# Interface substitutions in a minibinder against a Cuniculiplasma GTP-binding protein

Target, a GTP-binding protein from Cuniculiplasma: MISGRLMWKVSLVGDTESGKSSLISRIVFDSEAGSFINKGLLRKKVSFEDDGKNYHAELIFQEIDGFPDNEKLLAGSSAIIIVVDVTKKLNEGEVTKFIKNSQKKGLLILAANKVDRKYEAVTWKEDLEPMAKKFGLNLYMVSAKQPETVNNMVNGISRLLIGRINGKR

Starting design, a 65-residue minibinder: DEEEDEEFDRVIEAFFEFLIERYEEGEDPEEAFGAFAARNPDVPYEIFQALFDIFLSWVELEERR

Predicted starting complex, target first:
Amino acid sequence: MISGRLMWKVSLVGDTESGKSSLISRIVFDSEAGSFINKGLLRKKVSFEDDGKNYHAELIFQEIDGFPDNEKLLAGSSAIIIVVDVTKKLNEGEVTKFIKNSQKKGLLILAANKVDRKYEAVTWKEDLEPMAKKFGLNLYMVSAKQPETVNNMVNGISRLLIGRINGKR
Amino acid sequence: DEEEDEEFDRVIEAFFEFLIERYEEGEDPEEAFGAFAARNPDVPYEIFQALFDIFLSWVELEERR
């Protein structure tokens, strides 16, 4: 019997070439807990303890180009990671519009990707923090080349999702 | 635990294998879902619903390619 297992759909949205595929690959293939599902679906097992209770969840990842308003693409999302490439100028209007349209579809996370490219950055933490604060989003500065940043994001998302289940904010 | 984890892995993989294969053969996803669920009555409804939502999202992406 597979009782007590949590299933979390994690959607990654963002412009083409924002690094979504590399982030998913880092998450899934950084440990033995990740694997490939048929036809390009990737999953990762996570286990963690919160308030003395053990949780086991399956994260199933889906990469979506752009900032869709299609309800079918985002349906059932537990978390939606908004990936922003720090080497590109932020389209704040587009991202803000997506956030407003998607806040009730799942936990929204803002991921500033490619932070290892210090000399190419044109979008900085100072550009993103006001938006994150305004909409109550967690902001993660990440790079697929810096595994700890990605692990921190995955752990943060998992704890936030558990908090929502337990009635924590 | 380890044995339960392995069984869960097999259920997830079998679910997507079955539904993707039937979809590629032109079968209605709802009918394929119903057939798979009937063969796996011990799996909680919440798990099947979550998996089916993910599968439908996969179908939407495939139809856009």
């Amino acid at each position: 019997m597979i009782s007590g297992r949590l299933m979390w759909k994690v959607s990654l949205v963002g412009d083409t070439e924002s690094g979504k595929s590399s982030l998913i690959s880092r998450i899934v293939f950084d440990s033995e807990a990740g694997s490939f599902i048929n036809k390009g679906l990737l999953r990762k097992k996570v286990s963690f303890e919160d308030d003395g209770k053990n949780y086991h969840a399956e994260l199933i990842f889906q990469e979506i180009d752009g900032f869709p308003d299609n309800e079918k693409l985002l349906a059932g999302s537990s978390a939606i990671i908004i990936v922003v490439d720090v080497t590109k100028k932020l389209n704040e209007g587009e991202v803000t519009k997506f956030i407003k349209n998607s806040q009730k579809k799942g936990l929204l996370i803002l991921a500033a990707n490619k932070v290892d490219r210090k000399y190419e950055a044109v979008t900085w933490k100072e550009d993103l923090e006001p938006m994150a604060k305004k909409f109550g989003l967690n902001l993660y500065m990440v790079s697929a080349k810096q595994p700890e940043t990605v692990n921190n994001m995955v752990n943060g998302i998992s704890r936030l999702l558990i908090g929502r289940i337990n009635g924590k904010r | 635990d380890e044995e339960e984890d392995e069984e869960f892995d097999r259920v997830i993989e079998a679910f997507f294998e079955f539904l993707i294969e039937r979809y590629e053969e032109g079968e209605d996803p709802e009918e394929a879902f119903g057939a798979f669920a009937a063969r796996n009555p011990d799996v909680p409804y919440e798990i099947f619903q979550a998996l089916f939502d993910i599968f439908l999202s996969w179908v939407e992406l495939e139809e856009r390619r």

The site centres on target strands bearing the nonpolar Met7 and Ile60, the basic Lys9, Arg43 and Lys45, and the polar Gln62. It extends to the target's N-terminal loop (Met1, Ile2, Arg5), a loop containing Leu41, and a helix containing Lys72 and Leu73. The starting binder meets this surface mainly through helices 1 and 3. All structures and binding outcomes described here are computed rather than measured.

## 1. E4D/D42N

E4D/D42N appears inconsequential for predicted binding, and the starting design is retained. In binder helix 1, the shorter Asp4 keeps both the charge of Glu4 and its contact with target Met1. Binder loop residue Asp42 only grazes that methionine, and Asn42 has no stable partner, so little changes at the interface.

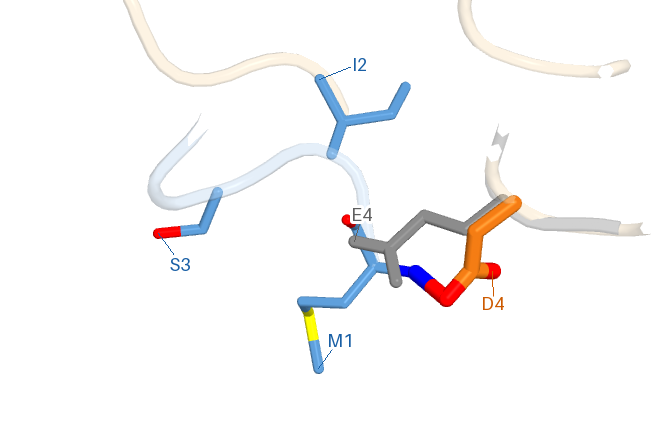
E4D beside target Met1, Ile2 and Ser3, with the old side chain in gray, the new one in orange and target residues in blue. These views use one predicted model apiece and draw its polar contacts as dashes; the description keeps to bonds found in a majority of the models.

## 2. D53F

D53F improves predicted target engagement, giving a new best design so far. In binder helix 3, Asp53 hardly reaches target Ala75 and Gly76, whereas Phe53 rests against both. These small, uncharged loop residues probably suit a flat ring better than a carboxylate. The gain comes although binder Ile20 loses contact with target Asn38.

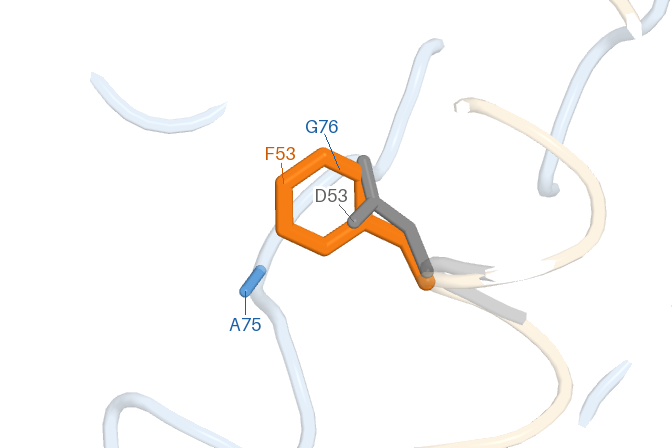
D53F beside target Ala75 and Gly76.

## 3. P44Y

Carrying P44Y, the binder is predicted to interact more weakly than the best design so far, and the substitution is dropped. Binder loop residue Pro44 lies against target Ile2 and Ser3, but Tyr44 finds no lasting contact. Binder Ile12 shifts from target Met7 to Arg43, and binder Phe53 leaves target Ala75 and Gly76. These distant changes suggest that proline helps position the whole binder.

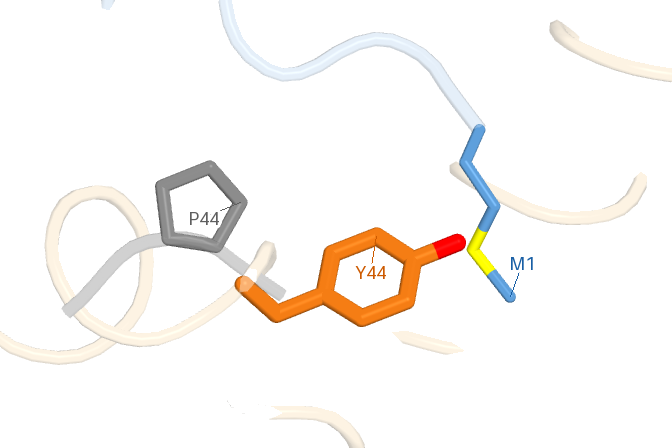
P44Y near target Met1, with the previous binder superimposed on the new pose.

## 4. F8Y/L51K

Per the model, F8Y/L51K probably impairs recognition severely, and neither change is kept. Beforehand, Phe8 in binder helix 1 contacts target Ile2, Arg5, Met7 and Glu58, while Leu51 in binder helix 3 also touches that methionine. The variant cannot be placed reliably on the target. Burying a lysine in this nonpolar patch is a plausible cause, although the two substitutions are not separated here.

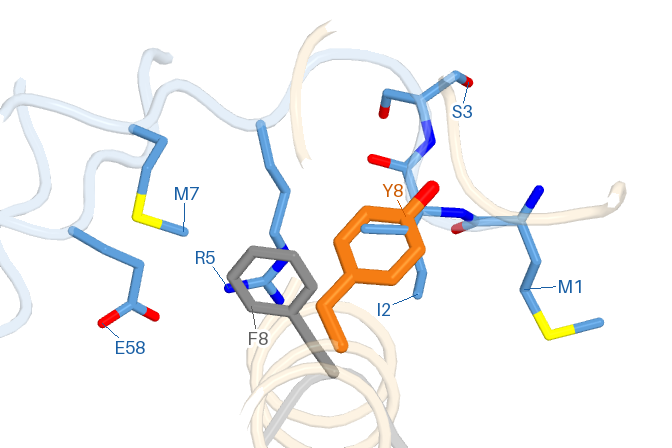
F8Y superimposed on the earlier design's pose, near target Ile2, Arg5, Met7 and Glu58.

## 5. L51I/S57W

L51I/S57W appears highly detrimental to predicted binding and is discarded. In the unmodified helix 3, binder Leu51 contacts target Met7, and binder Ser57 hydrogen-bonds to target Lys9, Gln62 and the Leu73 backbone. No dependable bound arrangement emerges for the variant. Tryptophan may disrupt the serine's compact polar network, and the β-branched isoleucine may also fit poorly.

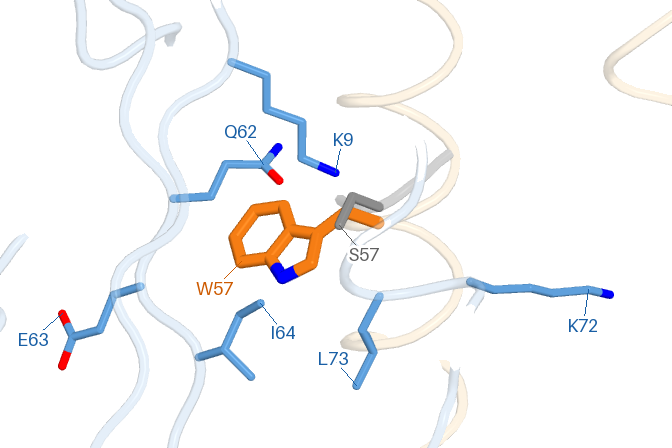
S57W among target Lys9, Gln62, Lys72 and Leu73.

## 6. F53S/E60Q

With F53S/E60Q, predicted engagement falls far below that of the best design so far, which stands. Both positions lie in binder helix 3. Serine removes the ring covering target Ala75 and Gly76, while glutamine neutralises a glutamate that hydrogen-bonds to target Asn70 and lies against Lys72 and Leu73. Either loss could matter, but the variant's placement is too uncertain to tell.

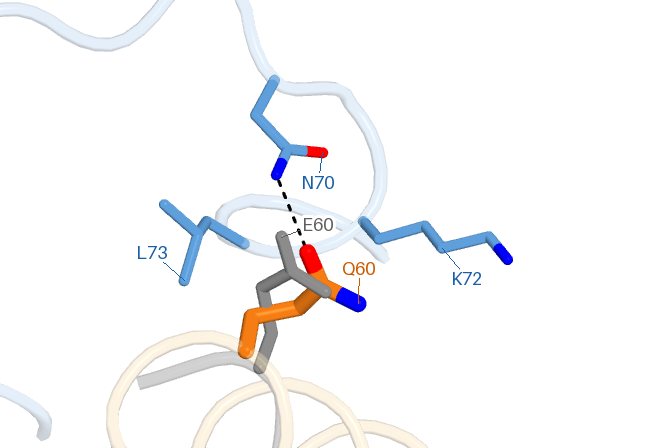
E60Q beside target Asn70, Lys72 and Leu73.

## 7. S57Y/W58E

With S57Y/W58E in helix 3, the binder forms a weaker modelled interaction than the best design so far, and the pair is rejected. Binder Tyr57 trades the serine's hydrogen bonds for one to the target Glu63 backbone, plus packing against Gln62, Ile64 and Leu73. Binder Trp58 contacts target Lys39 and Leu41 and bonds to the Lys39 backbone, whereas its replacement only brushes target Gln62. Binder Asp9 also loses its salt bridge to target Lys45. The new packing apparently fails to offset these losses.

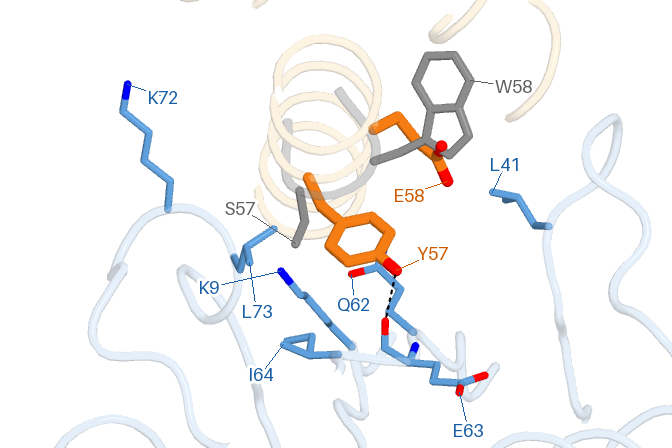
S57Y/W58E with target Lys9, Leu41, Gln62, Glu63, Ile64 and Leu73.

## 8. I54V/W58Y

The model indicates that I54V/W58Y probably enhances recognition, and both helix 3 substitutions are carried forward. Binder Val54 keeps the isoleucine's contacts with target Lys9 and Ile60 and its backbone hydrogen bond to target Gln62, while its packing moves from target Met7 to Gln62. Binder Tyr58 gives up the tryptophan's contacts and scarcely meets target Gln62. Binder Ile47 gains contact with target Met7, so the smaller side chains may let the helix settle differently, though neither can be credited alone.

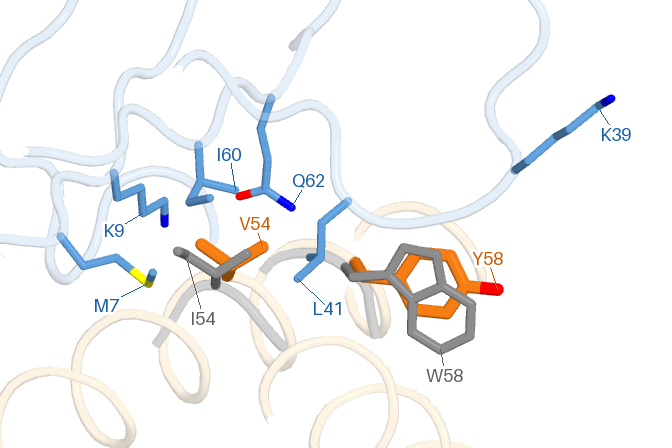
I54V/W58Y with target Met7, Lys9, Lys39, Leu41, Ile60 and Gln62.

## 9. R64L

R64L appears neutral for predicted binding and is not adopted. At the end of binder helix 3, Arg64 only skims target Asn70 and Leu73, and leucine skims just the latter. The position seems too peripheral for this loss of charge to matter.

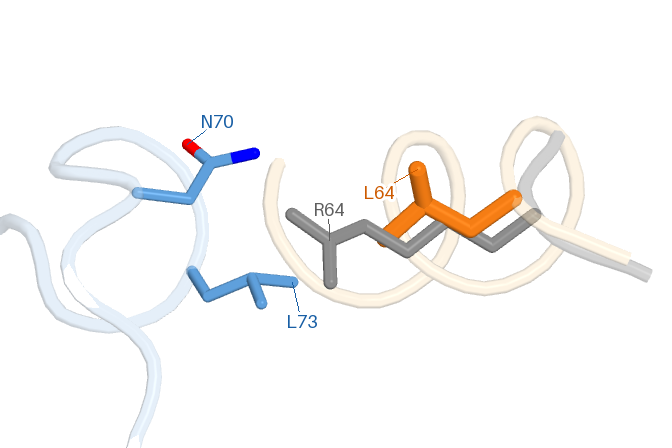
R64L near target Asn70 and Leu73.

## 10. F8Y/D42Q

F8Y/D42Q raises computed engagement above that of the best design so far, and both changes are kept. Binder Tyr8 retains target Ile2 and Arg5 but releases Met7. In the binder loop, Gln42 forms a backbone-to-backbone hydrogen bond with target Ile2, where Asp42 has no stable contact. Binder Glu4 moves from target Met1 to Ile2 and gains a salt bridge to Arg5. A closer fit to the target's N-terminus may explain the gain, and the tolerance of Tyr8 points to L51K as the likelier liability in design 4.

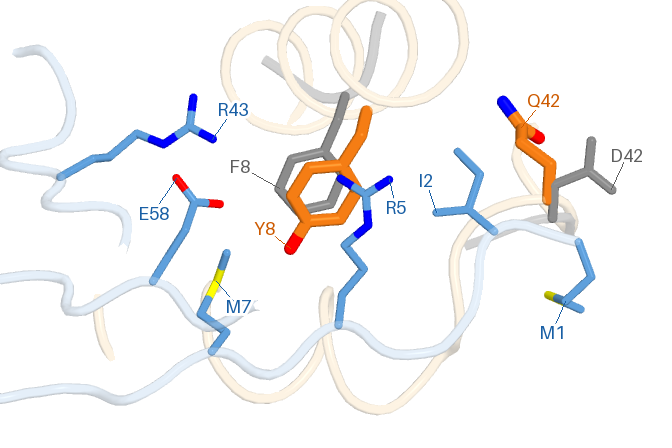
F8Y/D42Q with target Met1, Ile2, Arg5 and Met7.

## 11. V43I/A50V

Carrying V43I/A50V, the binder is predicted to interact more strongly and becomes the best design so far. Binder loop residue 43 stays in marginal contact with target Met1 and Ile2. In binder helix 3, Val50 reaches target Lys9 as well as Met7, which the alanine already touches. Fuller packing over this strand is the more visible explanation, although A50V is not tested alone.

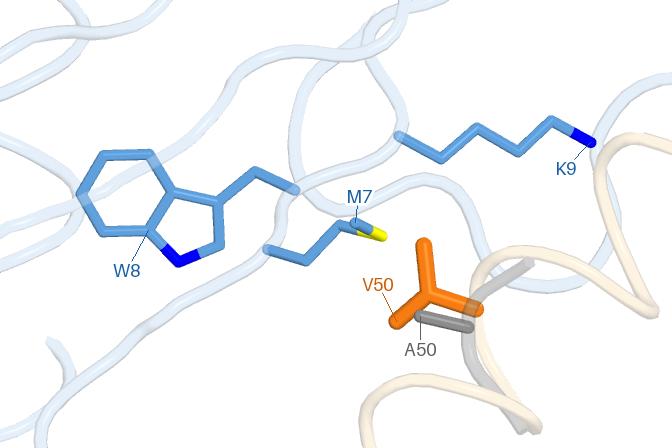
A50V beside target Met7, Trp8 and Lys9.

## 12. D9E/E62W

Per the model, D9E/E62W probably impairs recognition, so the pair is dropped. In binder helix 1, Glu9 keeps the aspartate's salt bridges to target Arg43 and Lys45 and remains near the like-charged target Glu58. Position 62 in binder helix 3 has no persistent contact in either form. Binder Ile12 loses target Met7 and Arg43, while binder Tyr58 gains a hydrogen bond to the target Gly40 backbone. The substituted residues' own contacts do not explain the decline.

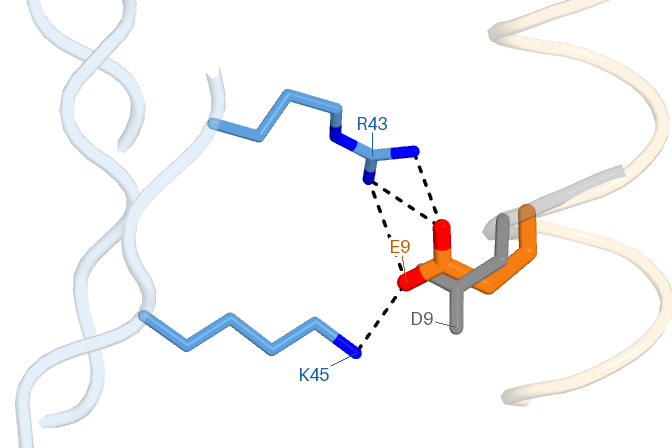
D9E beside target Arg43 and Lys45.

## 13. Y8H/V54Y

Y8H/V54Y appears detrimental to modelled binding and is not retained. Binder His8 keeps target Arg5 but loses Ile2. Binder Tyr54 leaves target Lys9 and hydrogen-bonds to the backbones of target Gly40, Leu42 and Phe61. Meanwhile, binder Glu4 loses its salt bridge and binder Gln42 its backbone bond. Loosening at the target's N-terminus may outweigh the tyrosine's new contacts.

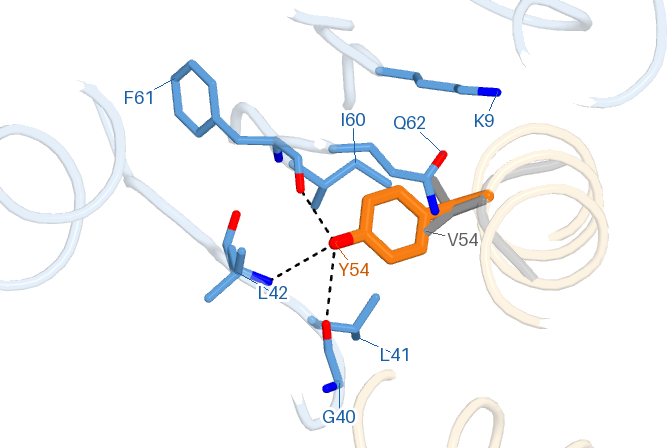
V54Y among target Lys9, Gly40, Leu41, Leu42, Ile60, Phe61 and Gln62.

## 14. Y8F/F53Y

With Y8F/F53Y, predicted engagement is comparable to that of the best design so far, which stays in place. Binder Phe8 adds target Met7 to the tyrosine's contacts, while binder Ile12 loses it. Binder Tyr53 covers target Ala75 and Gly76 as phenylalanine does. At both positions, the ring seems to matter more than the hydroxyl.

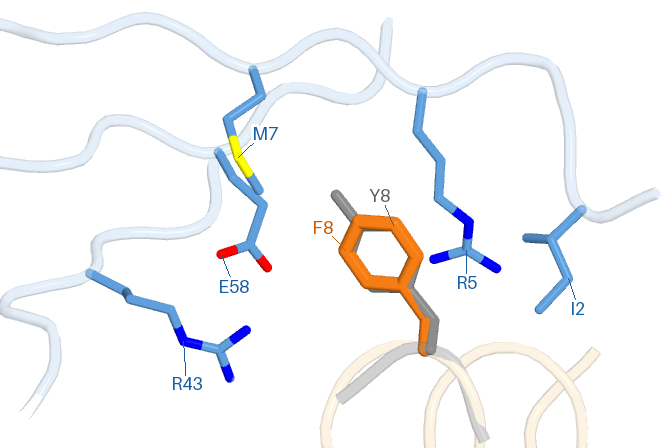
Y8F with target Ile2, Arg5, Met7, Arg43 and Glu58.

## 15. D1N/L61N

Carrying D1N/L61N, the binder matches the best design so far in predicted strength and does not replace it. Binder residue 1 makes no lasting contact in either form. In binder helix 3, Asn61 keeps the leucine's contact with target Leu73 and adds a hydrogen bond to the target Glu63 backbone. Binder Arg64 also gains contacts, but binder Ser57 loses bonds to target Lys9 and Lys72, and binder Glu4 loses its salt bridge. The changes plausibly cancel.

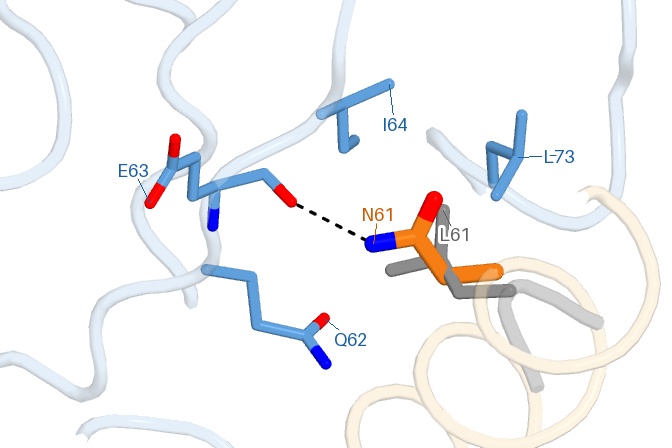
L61N beside target Gln62, Glu63, Ile64 and Leu73.

## 16. E4V

According to the model, E4V probably leaves recognition intact, and it is not carried forward. Val4 in binder helix 1 still lies against target Ile2 but cannot form the salt bridge to Arg5, and binder Glu7 loses contact with target Ile2. That salt bridge therefore seems dispensable, perhaps because binder Asp5 pairs with the same arginine.

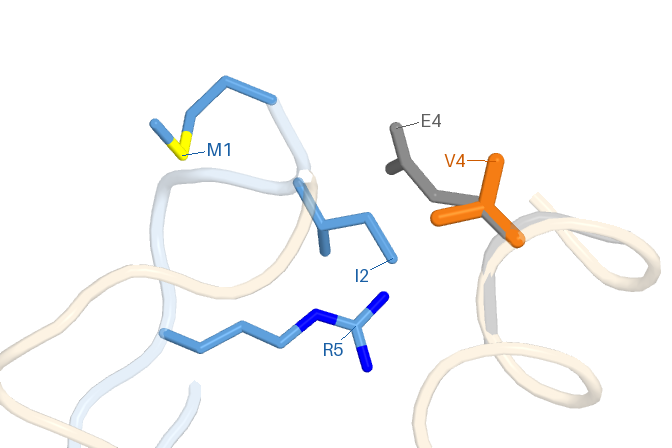
E4V near target Met1, Ile2 and Arg5.

## 17. I47Q/R64H

I47Q/R64H appears unfavorable for predicted binding, and both helix 3 changes are discarded. Binder Gln47 still contacts target Met7 and adds a hydrogen bond to the Arg5 backbone, while binder His64 loses the arginine's marginal contacts. Binder Glu4, Glu7 and Pro44 each lose an interaction with the target's N-terminal loop. Because position 64 tolerates leucine, a polar residue beside target Met7 is the likelier cause, though this is not isolated.

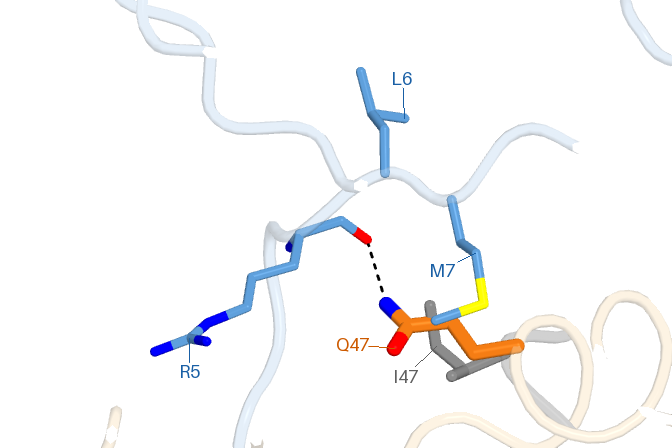
I47Q beside target Arg5, Leu6 and Met7.

## 18. E4W/I12D

E4W/I12D reduces predicted engagement relative to the best design so far and is rejected. In binder helix 1, Trp4 leaves target Ile2 and Arg5 for Lys45, His56, Ala57 and Glu58. Binder Asp12 forms salt bridges to target Arg5 and Arg43, but gives up the isoleucine's packing against target Met7 and sits near the acidic target Glu58. Binder Asp5 loses its salt bridge and binder Gln42 its backbone bond, suggesting that the helix shifts into a less favorable position.

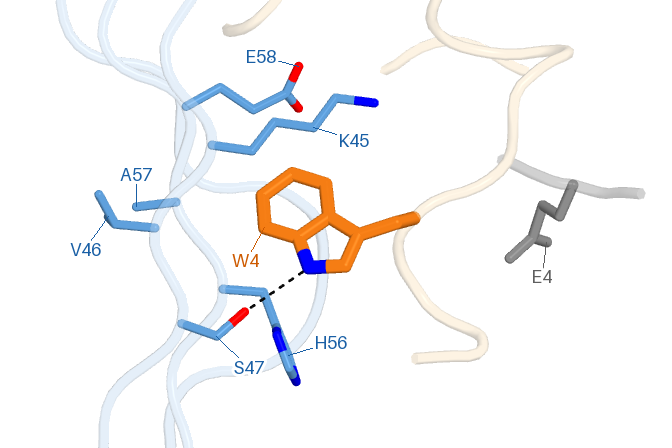
E4W near target Lys45, His56, Ala57 and Glu58, with the previous binder superimposed on the new pose.

## The best design overall

Design 11 is the best overall: DEEEDEEYDRVIEAFFEFLIERYEEGEDPEEAFGAFAARNPQIPYEIFQVLFFVFLSYVELEERR

It carries F8Y/D42Q/V43I/A50V/D53F/I54V/W58Y. Its predicted binding is far better than that of the starting design, and its interface is modelled with confidence.

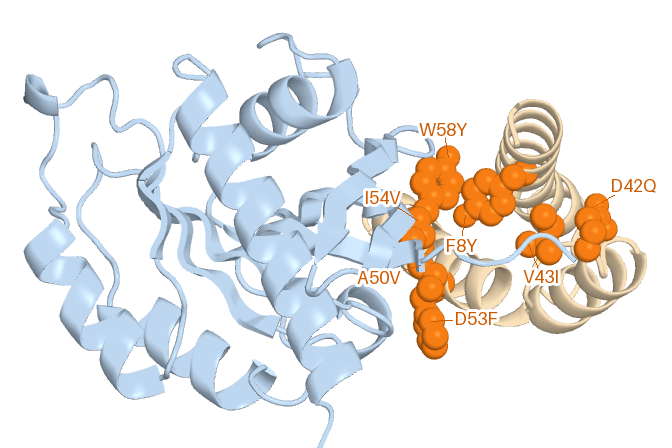
The final complex, with the target in pale blue, the binder in pale orange and side chains that differ from the start as orange spheres.

## What the target wants from a binder

The predictions favor a nonpolar centre, with binder Ile12, Ile47, Val50, Leu51 and Val54 covering the target strands around Met7, Lys9 and Ile60, and binder Phe16 against target Gly40 and Leu41. Phenylalanine or tyrosine suits binder position 8, against target Ile2 and Arg5, and binder position 53, over target Ala75 and Gly76. Only the gain from Phe53 is traced to a single substitution.

Around this centre, the favored designs keep acidic residues at binder positions 5, 9 and 13, facing target Arg5, Arg43 and Lys45. The small binder Ser57 hydrogen-bonds to target Lys9 and Gln62, and binder Glu60 to target Asn70. Binder Pro44 and the backbone of Gln42 hold the target's N-terminus, while binder positions 1, 4, 61 and 64 accept some variation.

The predictions argue against tyrosine in place of binder Pro44. With less certainty, because the substitutions come in pairs, they also disfavor charged or polar residues at binder positions 12, 47 and 51, large aromatics at 54 and 57, and the joint loss of the ring at 53 and the charge at 60. Overall, they favor close nonpolar packing over extra hydrogen bonds or salt bridges that displace existing contacts.